# Antibody Fv substitutions against a Bacteroidota antibiotic biosynthesis monooxygenase

The binder, an antibody Fv, covers a mostly helical surface of this Bacteroidota antibiotic biosynthesis monooxygenase, where charged and polar side chains mix with hydrophobic ones.

Target sequence: MDIFVKTITENMENKYLLHGRLTAKPGHKEVLADILIQASQLVSTAKGCKLYTVSHDKDDANSVYVTEIWENKDDHDNSLKVEGVRELIMKAMPILDGQPTKGQELEILGGTGI

Starting Fv: VH: QVQLVQSGAELKKPGSSVKVSCKASGYTFTDYPMNWVKQAPGQGLEWIGRIDPYDGDTHYNQDFKDKATLTVDKSTNTAYMELSSLRSEDTAVYYCARSSLGALGDWGQGTLVTVSS VL: DIQMTQSPSTLSASVGDRVTITCKASENVKKLLSWYQQKPGKAPKLLIYGANRLHTGVPSRFSGSGSGTDFTLTISSLQPDDFATYYCGQDKSKPRTFGQGTKVEVK

Structure prediction before any mutation:
Amino acid sequence: MDIFVKTITENMENKYLLHGRLTAKPGHKEVLADILIQASQLVSTAKGCKLYTVSHDKDDANSVYVTEIWENKDDHDNSLKVEGVRELIMKAMPILDGQPTKGQELEILGGTGI
Amino acid sequence: QVQLVQSGAELKKPGSSVKVSCKASGYTFTDYPMNWVKQAPGQGLEWIGRIDPYDGDTHYNQDFKDKATLTVDKSTNTAYMELSSLRSEDTAVYYCARSSLGALGDWGQGTLVTVSS
Amino acid sequence: DIQMTQSPSTLSASVGDRVTITCKASENVKKLLSWYQQKPGKAPKLLIYGANRLHTGVPSRFSGSGSGTDFTLTISSLQPDDFATYYCGQDKSKPRTFGQGTKVEVK
């Protein structure tokens, strides 16, 4: 392996990025988005939370997208312990269309605004 | 339909202790942390601490760390707060309050603890 | 500890008035701010959580706004049932802390 590539990788901060999509039952997109926005507010107090955004595609009637950046994966995994987060998960589950899918888990190699 | 029913008023002498109960119903007890709040006569609200009934984890306001002990009994859906070494400034109404969505969403009716010689 | 300062301490108003109560946090609490109503001899009752979200069963004449350090509770048209003491509380950091209260009383 090239020493240059290895040196670059070792010098970069490896923050954790999760990007996921949640699909609501018909007519429930706004409620799902609101639940996720509430979750973003609670999770903002968690150790290591750097970014938590809730988005939609205007052309997708039922899906809501979440992009999260964490100092590391352990901080993300511990965020389920934040008071109120499990309550919000329980509120979201009945209005999802099907089983939630696992999002993309990424290690951030660098960038601006991180 | 969430109900928090607290034990009755207590009249105590300085130096004694008291254990206030808060019986919960209408929800799954272990899913929501229980908080305790003090309100001295004519005064505002002061957070004492909270306990997570799922695993017994506690957080105390530093001002109450040596005064209050929080416990739960999962078999009876009851939270307890014990106040030790009672003094006249411990005279207050004490509330239990359930955390919901990050706030104190449901409150017990309050328990008056009076400490006098 | 995050200190919460309400103003005014006391407010005289008439039925039908628009009432505004402010709450200032000593540190950024983001939107993790709640409003409570308390009547004499009764427990506090949650009105608003997350700065602007109405708790279940609370009349729509109540609203909340703000983020960061400056927050407002508004009652758009005061009703007889609304004469009470109001507290803000921050939910961001432990210990939870409350404002000193604002008493809304009949003019």
């Amino acid at each position: 392996m090239d020493i240059f590539v290895k040196t670059i990788t070792e010098n970069m901060e490896n923050k954790y990025l999760l990007h996921g999509r949640l699909t609501a039952k018909p007519g429930h997109k706004e409620v799902l988005a609101d639940i996720l926005i509430q979750a973003s507010q609670l999770v903002s107090t968690a150790k290591g939370c750097k970014l938590y955004t809730v988005s939609h595609d205007k052309d997708d009637a039922n899906s809501v997208y979440v992009t999260e950046i964490w100092e590391n994966k352990d901080d993300h995994d511990n965020s389920l312990k934040v008071e109120g987060v499990r309550e919000l998960i329980m509120k979201a589950m009945p209005i999802l269309d099907g089983q939630p899918t696992k999002g993309q888990e990424l290690e951030i190699l660098g960038g601006t605004g991180i | 339909q969430v109900q928090l029913v607290q034990s009755g008023a207590e009249l105590k002498k300085p130096g004694s202790s008291v254990k206030v109960s808060c019986k919960a119903s209408g929800y799954t007890f272990t899913d929501y942390p229980m908080n305790w709040v003090k309100q001295a006569p004519g005064q505002g609200l002061e957070w004492i601490g909270r306990i997570d009934p799922y695993d017994g984890d506690t957080h105390y306001n530093q001002d109450f760390k040596d005064k209050a002990t929080l416990t739960v009994d999962k078999s009876t859906n009851t939270a307890y707060m014990e106040l030790s070494s009672l003094r006249s400034e411990d005279t207050a109404v004490y509330y239990c309050a359930r955390s919901s969505l990050g706030a104190l969403g449901d409150w017990g009716q309050g328990t008056l603890v009076t400490v006098s010689s | 500890d995050i200190q919460m300062t309400q103003s005014p301490s006391t407010l005289s108003a008439s039925v039908g008035d628009r009432v505004t109560i402010t709450c200032k946090a000593s540190e950024n609490v983001k939107k993790l701010l709640s409003w409570y109503q308390q009547k004499p001899g009764k427990a506090p009752k949650l009105l608003i959580y997350g700065a602007n979200r109405l708790h279940t069963g609370v009349p729509s004449r109540f609203s909340g706004s703000g983020s960061g350090t400056d927050f407002t509770l508004t009652i758009s048209s005061l009703q007889p049932d609304d004469f009470a003491t109001y507290y803000c509380g921050q939910d961001k950091s432990k210990p939870r802390t409350f404002g000193q209260g604002t008493k809304v009383e009949v003019k």

All structures here are predictions, and the binding outcomes are computed from them rather than measured. HC and LC mark the binder's heavy and light chains, each numbered sequentially; residues without a prefix are the target's. Each variant is built on and compared with the baseline, the best design so far.

Initially, the LC lies along D34, Q38, Q41 and S44, HC CDR-H3 meets E87 and L88, and both chains contact E83.

## HC Y54→F + HC S99→F + LC R53→P

Per the model, binding moves downward after these substitutions. HC F54 gains contact with R86. HC F99 lies against E83 and G84 but cannot make serine's hydrogen bond to E83, and LC P53 gives up the D34 salt bridge and Q38 contact. These losses may outweigh new salt bridges from HC R50 to E83 and HC D52 to R86.

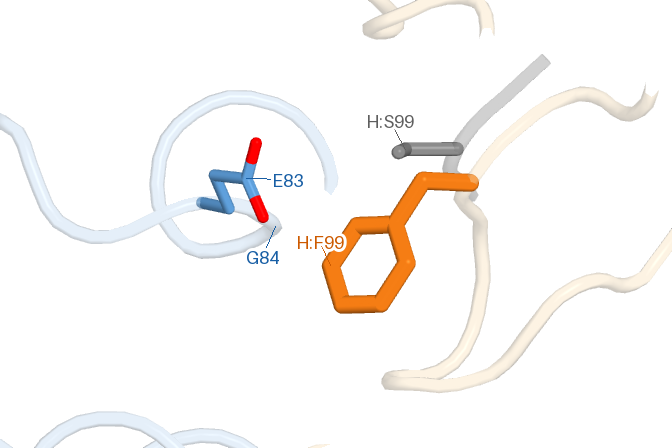
HC S99→F beside E83 and G84, with the old side chain gray, the new one orange and target residues blue. The close-ups each come from a single predicted structure, whose polar contacts are dashed; the text follows the consensus of the predictions, so the two can differ.

## HC S99→D + LC R96→S

With this pair applied, predicted binding is greatly reduced, and the Fv has no reliable placement. HC S99 and LC R96 both engage E83 in the baseline. Adding a negative charge beside that glutamate while removing a positive partner plausibly repels it.

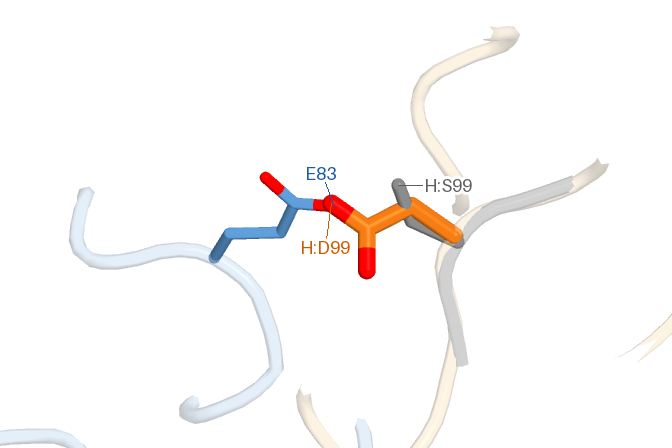
HC S99→D near E83, overlaid on the baseline pose.

## HC P33→Y

When HC P33→Y is modelled, the complex is strongly destabilized. The CDR-H1 proline rests against E83, whereas the tyrosine variant has no dependable pose. The larger ring may fit poorly in these surroundings.

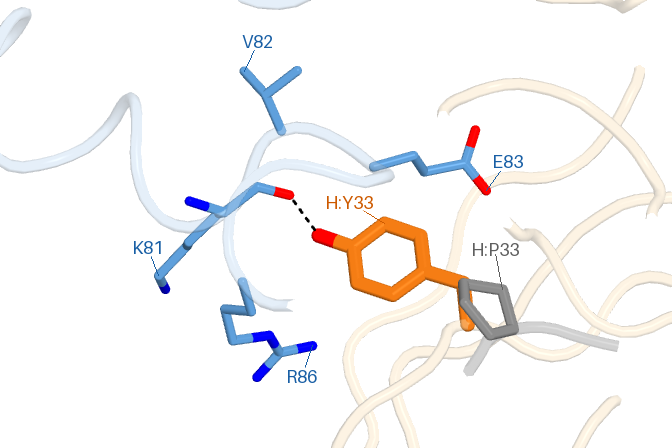
HC P33→Y with K81, V82, E83 and R86.

## HC L101→S + LC K31→Q

Predicted binding falls with this pair. HC S101 keeps the backbone hydrogen bond to E87 and adds side-chain bonding, but loses leucine's packing against E87 and L88. LC Q31 now hydrogen-bonds to Q41. The polar gains apparently do not compensate for the lost packing.

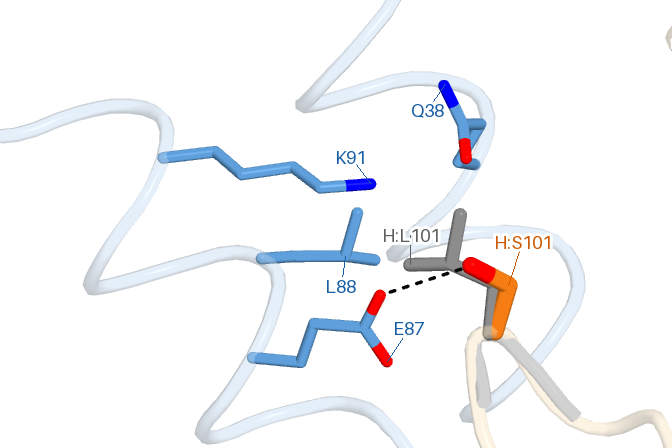
HC L101→S with Q38, E87, L88 and K91.

## HC P33→Y + HC L101→Y + LC K92→H

With these applied, binding is presumably enhanced, and this variant becomes the baseline. HC Y101 keeps the backbone bond to E87 and spreads its ring across Q38, L88 and K91. HC Y33 stays against E83 and hydrogen-bonds to the K81 backbone, while LC H92 firms up a marginal contact with T45.

Nearby, HC T30 forms a backbone hydrogen bond with R86, HC N35 bonds to E83, and HC D52 pairs with K81. Hydrogen bonds from HC S99 to E83 and HC S100 to E87 disappear. Since HC P33→Y fares badly alone, its effect seems to depend on the accompanying substitutions.

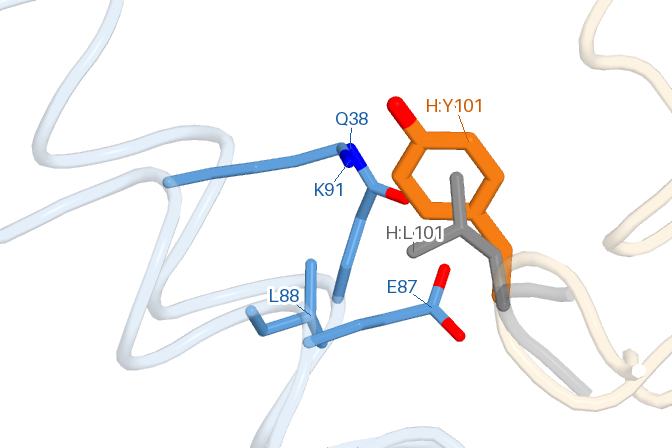
HC L101→Y with Q38, E87, L88 and K91.

## HC N35→L + HC R50→Y + HC Y101→G

Modelling this set leaves the complex about as stable as the baseline. HC L35 loses the hydrogen bond to E83, while HC Y50 presses against that residue where arginine only grazes it. HC G101 retains just the backbone bond to E87, and HC S99 gains a bond to E87. Gains may offset losses, but a large side chain at HC 101 appears dispensable in this combination.

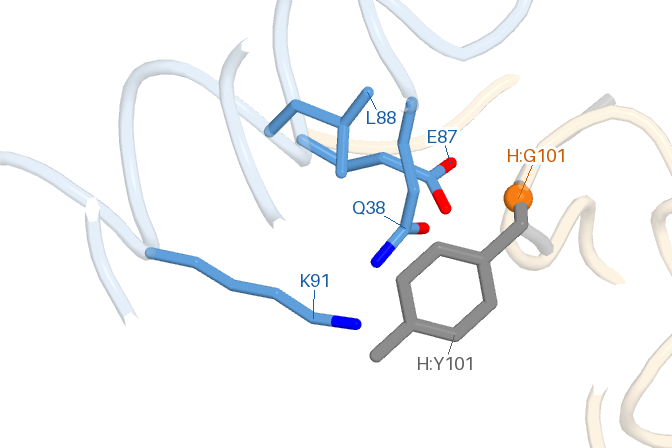
HC Y101→G with Q38, E87, L88 and K91.

## HC S99→Y

Per the model, binding drops sharply after HC S99→Y, leaving no trustworthy pose. The serine sits directly against E83. Together with the earlier phenylalanine variant, this suggests little room for a ring.

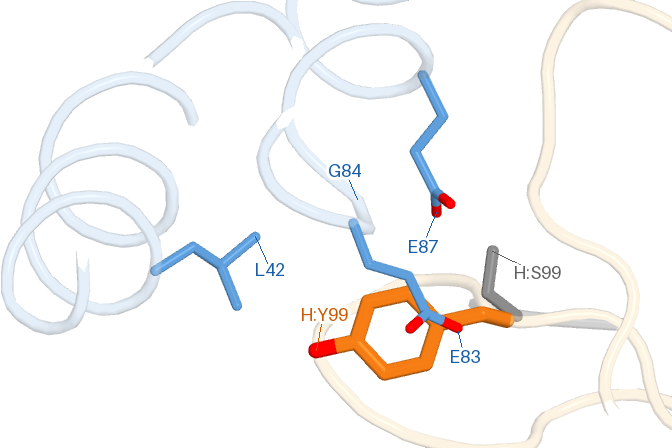
HC S99→Y overlaid on the baseline pose, with L42, E83, G84 and E87.

## HC T30→P + HC D57→N

With this pair, binding is expected to weaken. HC P30 preserves the backbone bond to R86. HC N57 loses a faint contact with K81, and neighboring HC D52 loses its salt bridge to that lysine. Less negative charge in CDR-H2 may explain the decline, though proline could also contribute.

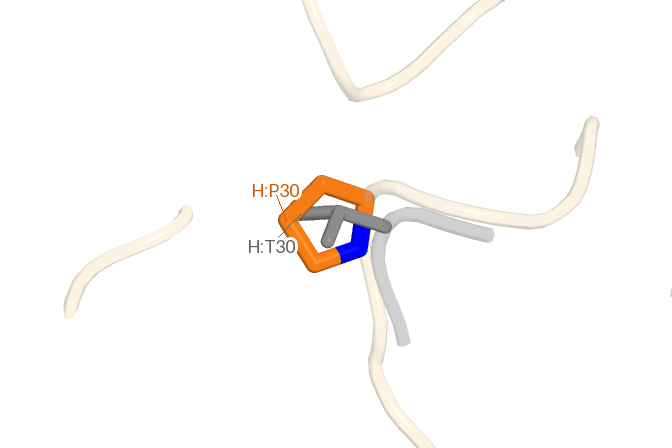
HC T30→P, with no target residue close enough to draw.

## LC R53→L

When LC R53→L is modelled, the complex is severely destabilized and its arrangement becomes uncertain. The CDR-L2 arginine pairs with D34 and lies along Q38. Leucine, like proline earlier, cannot supply the charge, which points to that salt bridge as an anchor.

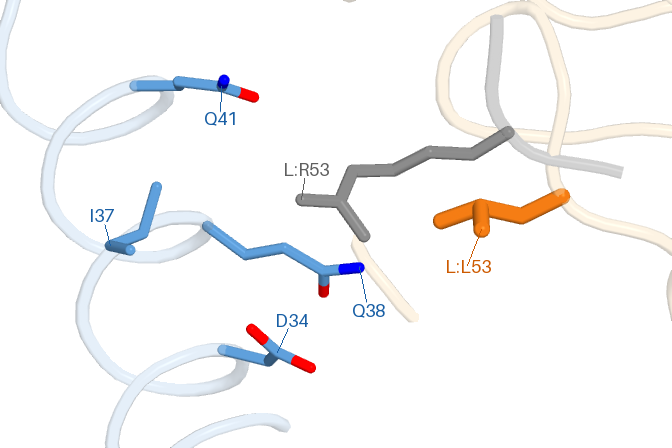
LC R53→L with D34, I37, Q38 and Q41.

## HC D52→Y

Computed binding moves far downward after HC D52→Y, and no convincing pose emerges. The aspartate bridges K81 and R86. A bulky neutral ring removes that charge pairing and may crowd the site.

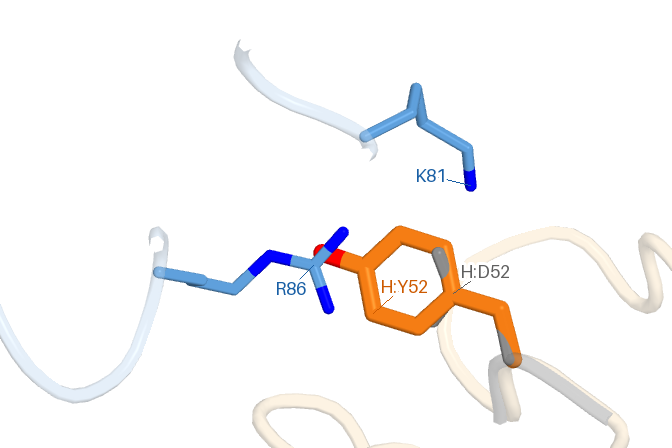
HC D52→Y overlaid on the baseline pose, with K81 and R86.

## HC Y32→R + HC N35→K + LC R96→H

With these applied, binding is presumably maintained, and the baseline stays. HC R32 adds a salt bridge to its contact with E87. HC K35 replaces a hydrogen bond to E83 with a salt bridge, while LC H96 loses its own and barely reaches E83. The lysine may stand in for the lost arginine.

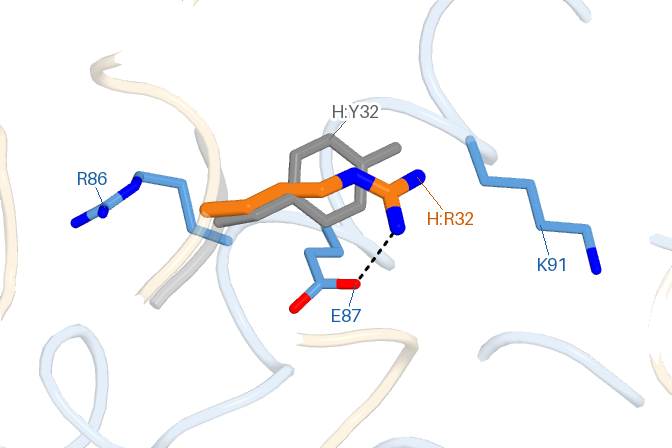
HC Y32→R with R86, E87 and K91.

## HC S100→H

When HC S100→H is modelled, the complex is stabilized, giving a new baseline. Histidine, like serine, only brushes E87, so its own contacts do not explain the gain. The effect may be indirect: HC D31 gains a backbone bond with R86, and both HC D31 and HC Y32 settle against M90. LC K30 loses its bond to the S44 backbone.

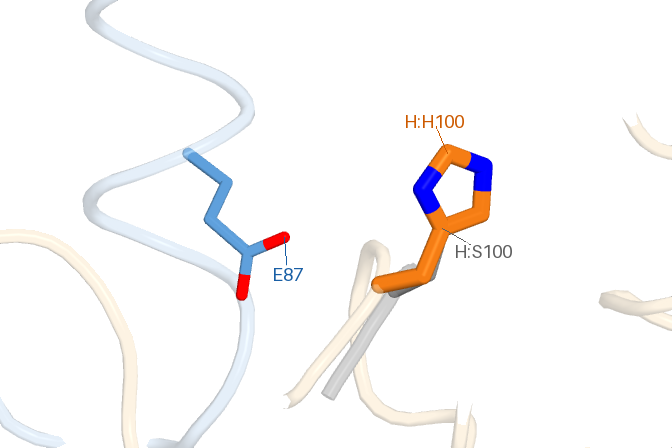
HC S100→H beside E87.

## HC R50→M + LC K30→I

Per the model, binding moves upward, and both substitutions carry forward. HC M50 fits against E83 more closely than arginine, and LC I30 contacts Q41 in place of lysine's S44. HC D57 now pairs with K81, and LC K94 regains a salt bridge to E83. Uncharged side chains may pack better at these positions, but neither substitution is tested alone.

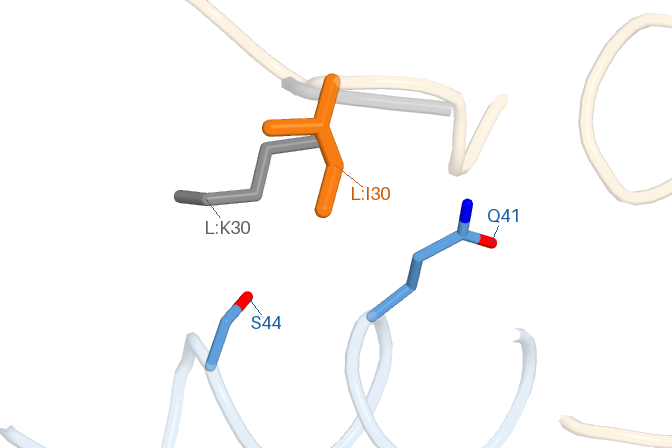
LC K30→I with Q41 and S44.

## HC Y33→R + LC L32→F

With this pair, predicted binding is much reduced, with no well-defined pose. In the baseline, HC Y33 contacts E83 and the K81 backbone, and LC L32 nestles against Q41 and L42. Arginine could repel K81, or phenylalanine could crowd the helix.

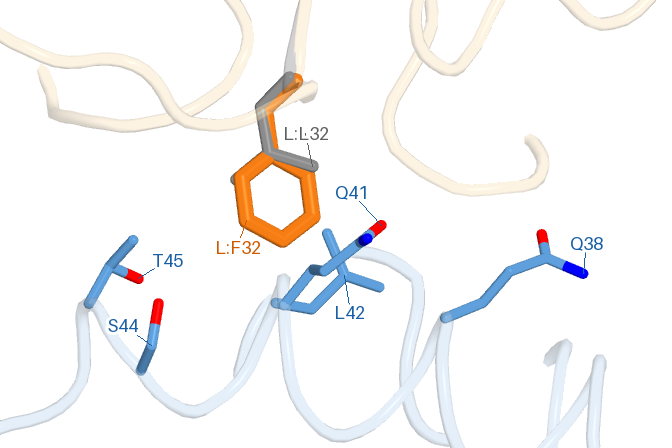
LC L32→F overlaid on the baseline pose, with Q38, Q41, L42, S44 and T45.

## HC Y101→I + HC G102→L + LC R96→K

When this set is modelled, the complex is strongly destabilized. HC I101 keeps E87 and L88 but trades K91 for L42. HC L102 reaches L42 and E83 where glycine barely meets the surface, and LC K96 preserves the E83 salt bridge. However, HC T30 loses its bond to R86, HC N35 its bond to E83, and HC D57 its packing against K81. Added bulk at HC 102 may displace those loops.

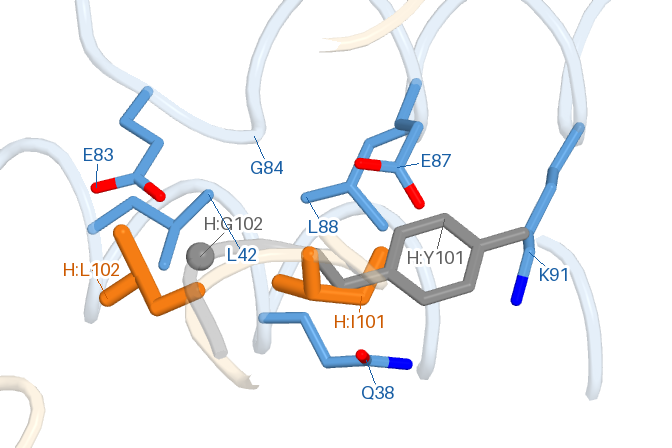
HC Y101→I + HC G102→L with Q38, L42, E83, G84, E87, L88 and K91.

## The final design and what the target wants

The best design carries HC P33→Y + HC R50→M + HC S100→H + HC L101→Y + LC K30→I + LC K92→H. It has a confidently modelled interface and is predicted to bind far better than the start.

Final Fv: VH: QVQLVQSGAELKKPGSSVKVSCKASGYTFTDYYMNWVKQAPGQGLEWIGMIDPYDGDTHYNQDFKDKATLTVDKSTNTAYMELSSLRSEDTAVYYCARSHYGALGDWGQGTLVTVSS VL: DIQMTQSPSTLSASVGDRVTITCKASENVIKLLSWYQQKPGKAPKLLIYGANRLHTGVPSRFSGSGSGTDFTLTISSLQPDDFATYYCGQDHSKPRTFGQGTKVEVK

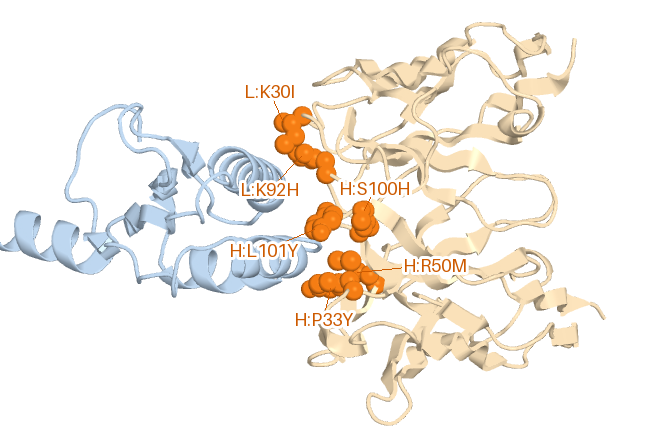
The final complex, with the target pale blue, the binder pale orange and side chains that differ from the start as orange spheres.

The predictions favor matched charges: LC R53 against D34, HC D52 between K81 and R86, and HC D55 and HC D57 near K81. E83 suits a mix of positive partners (LC K94 and LC R96), hydrogen bonding (HC N35) and close packing (HC Y33 and HC M50).

The backbone of HC 101 bonds to E87 in every well-defined pose. Tyrosine there also covers L88 and K91, and is favored in combination with HC Y33 and LC H92. Histidine is preferred to serine at HC 100, and aliphatic LC I30 and LC L32 suit the helix around Q41.

The models argue against replacing LC R53 or HC D52 with neutral residues, or putting a ring at HC 99. Less certainly, they disfavor acid at HC 99 and extra bulk at HC 102 or LC 32.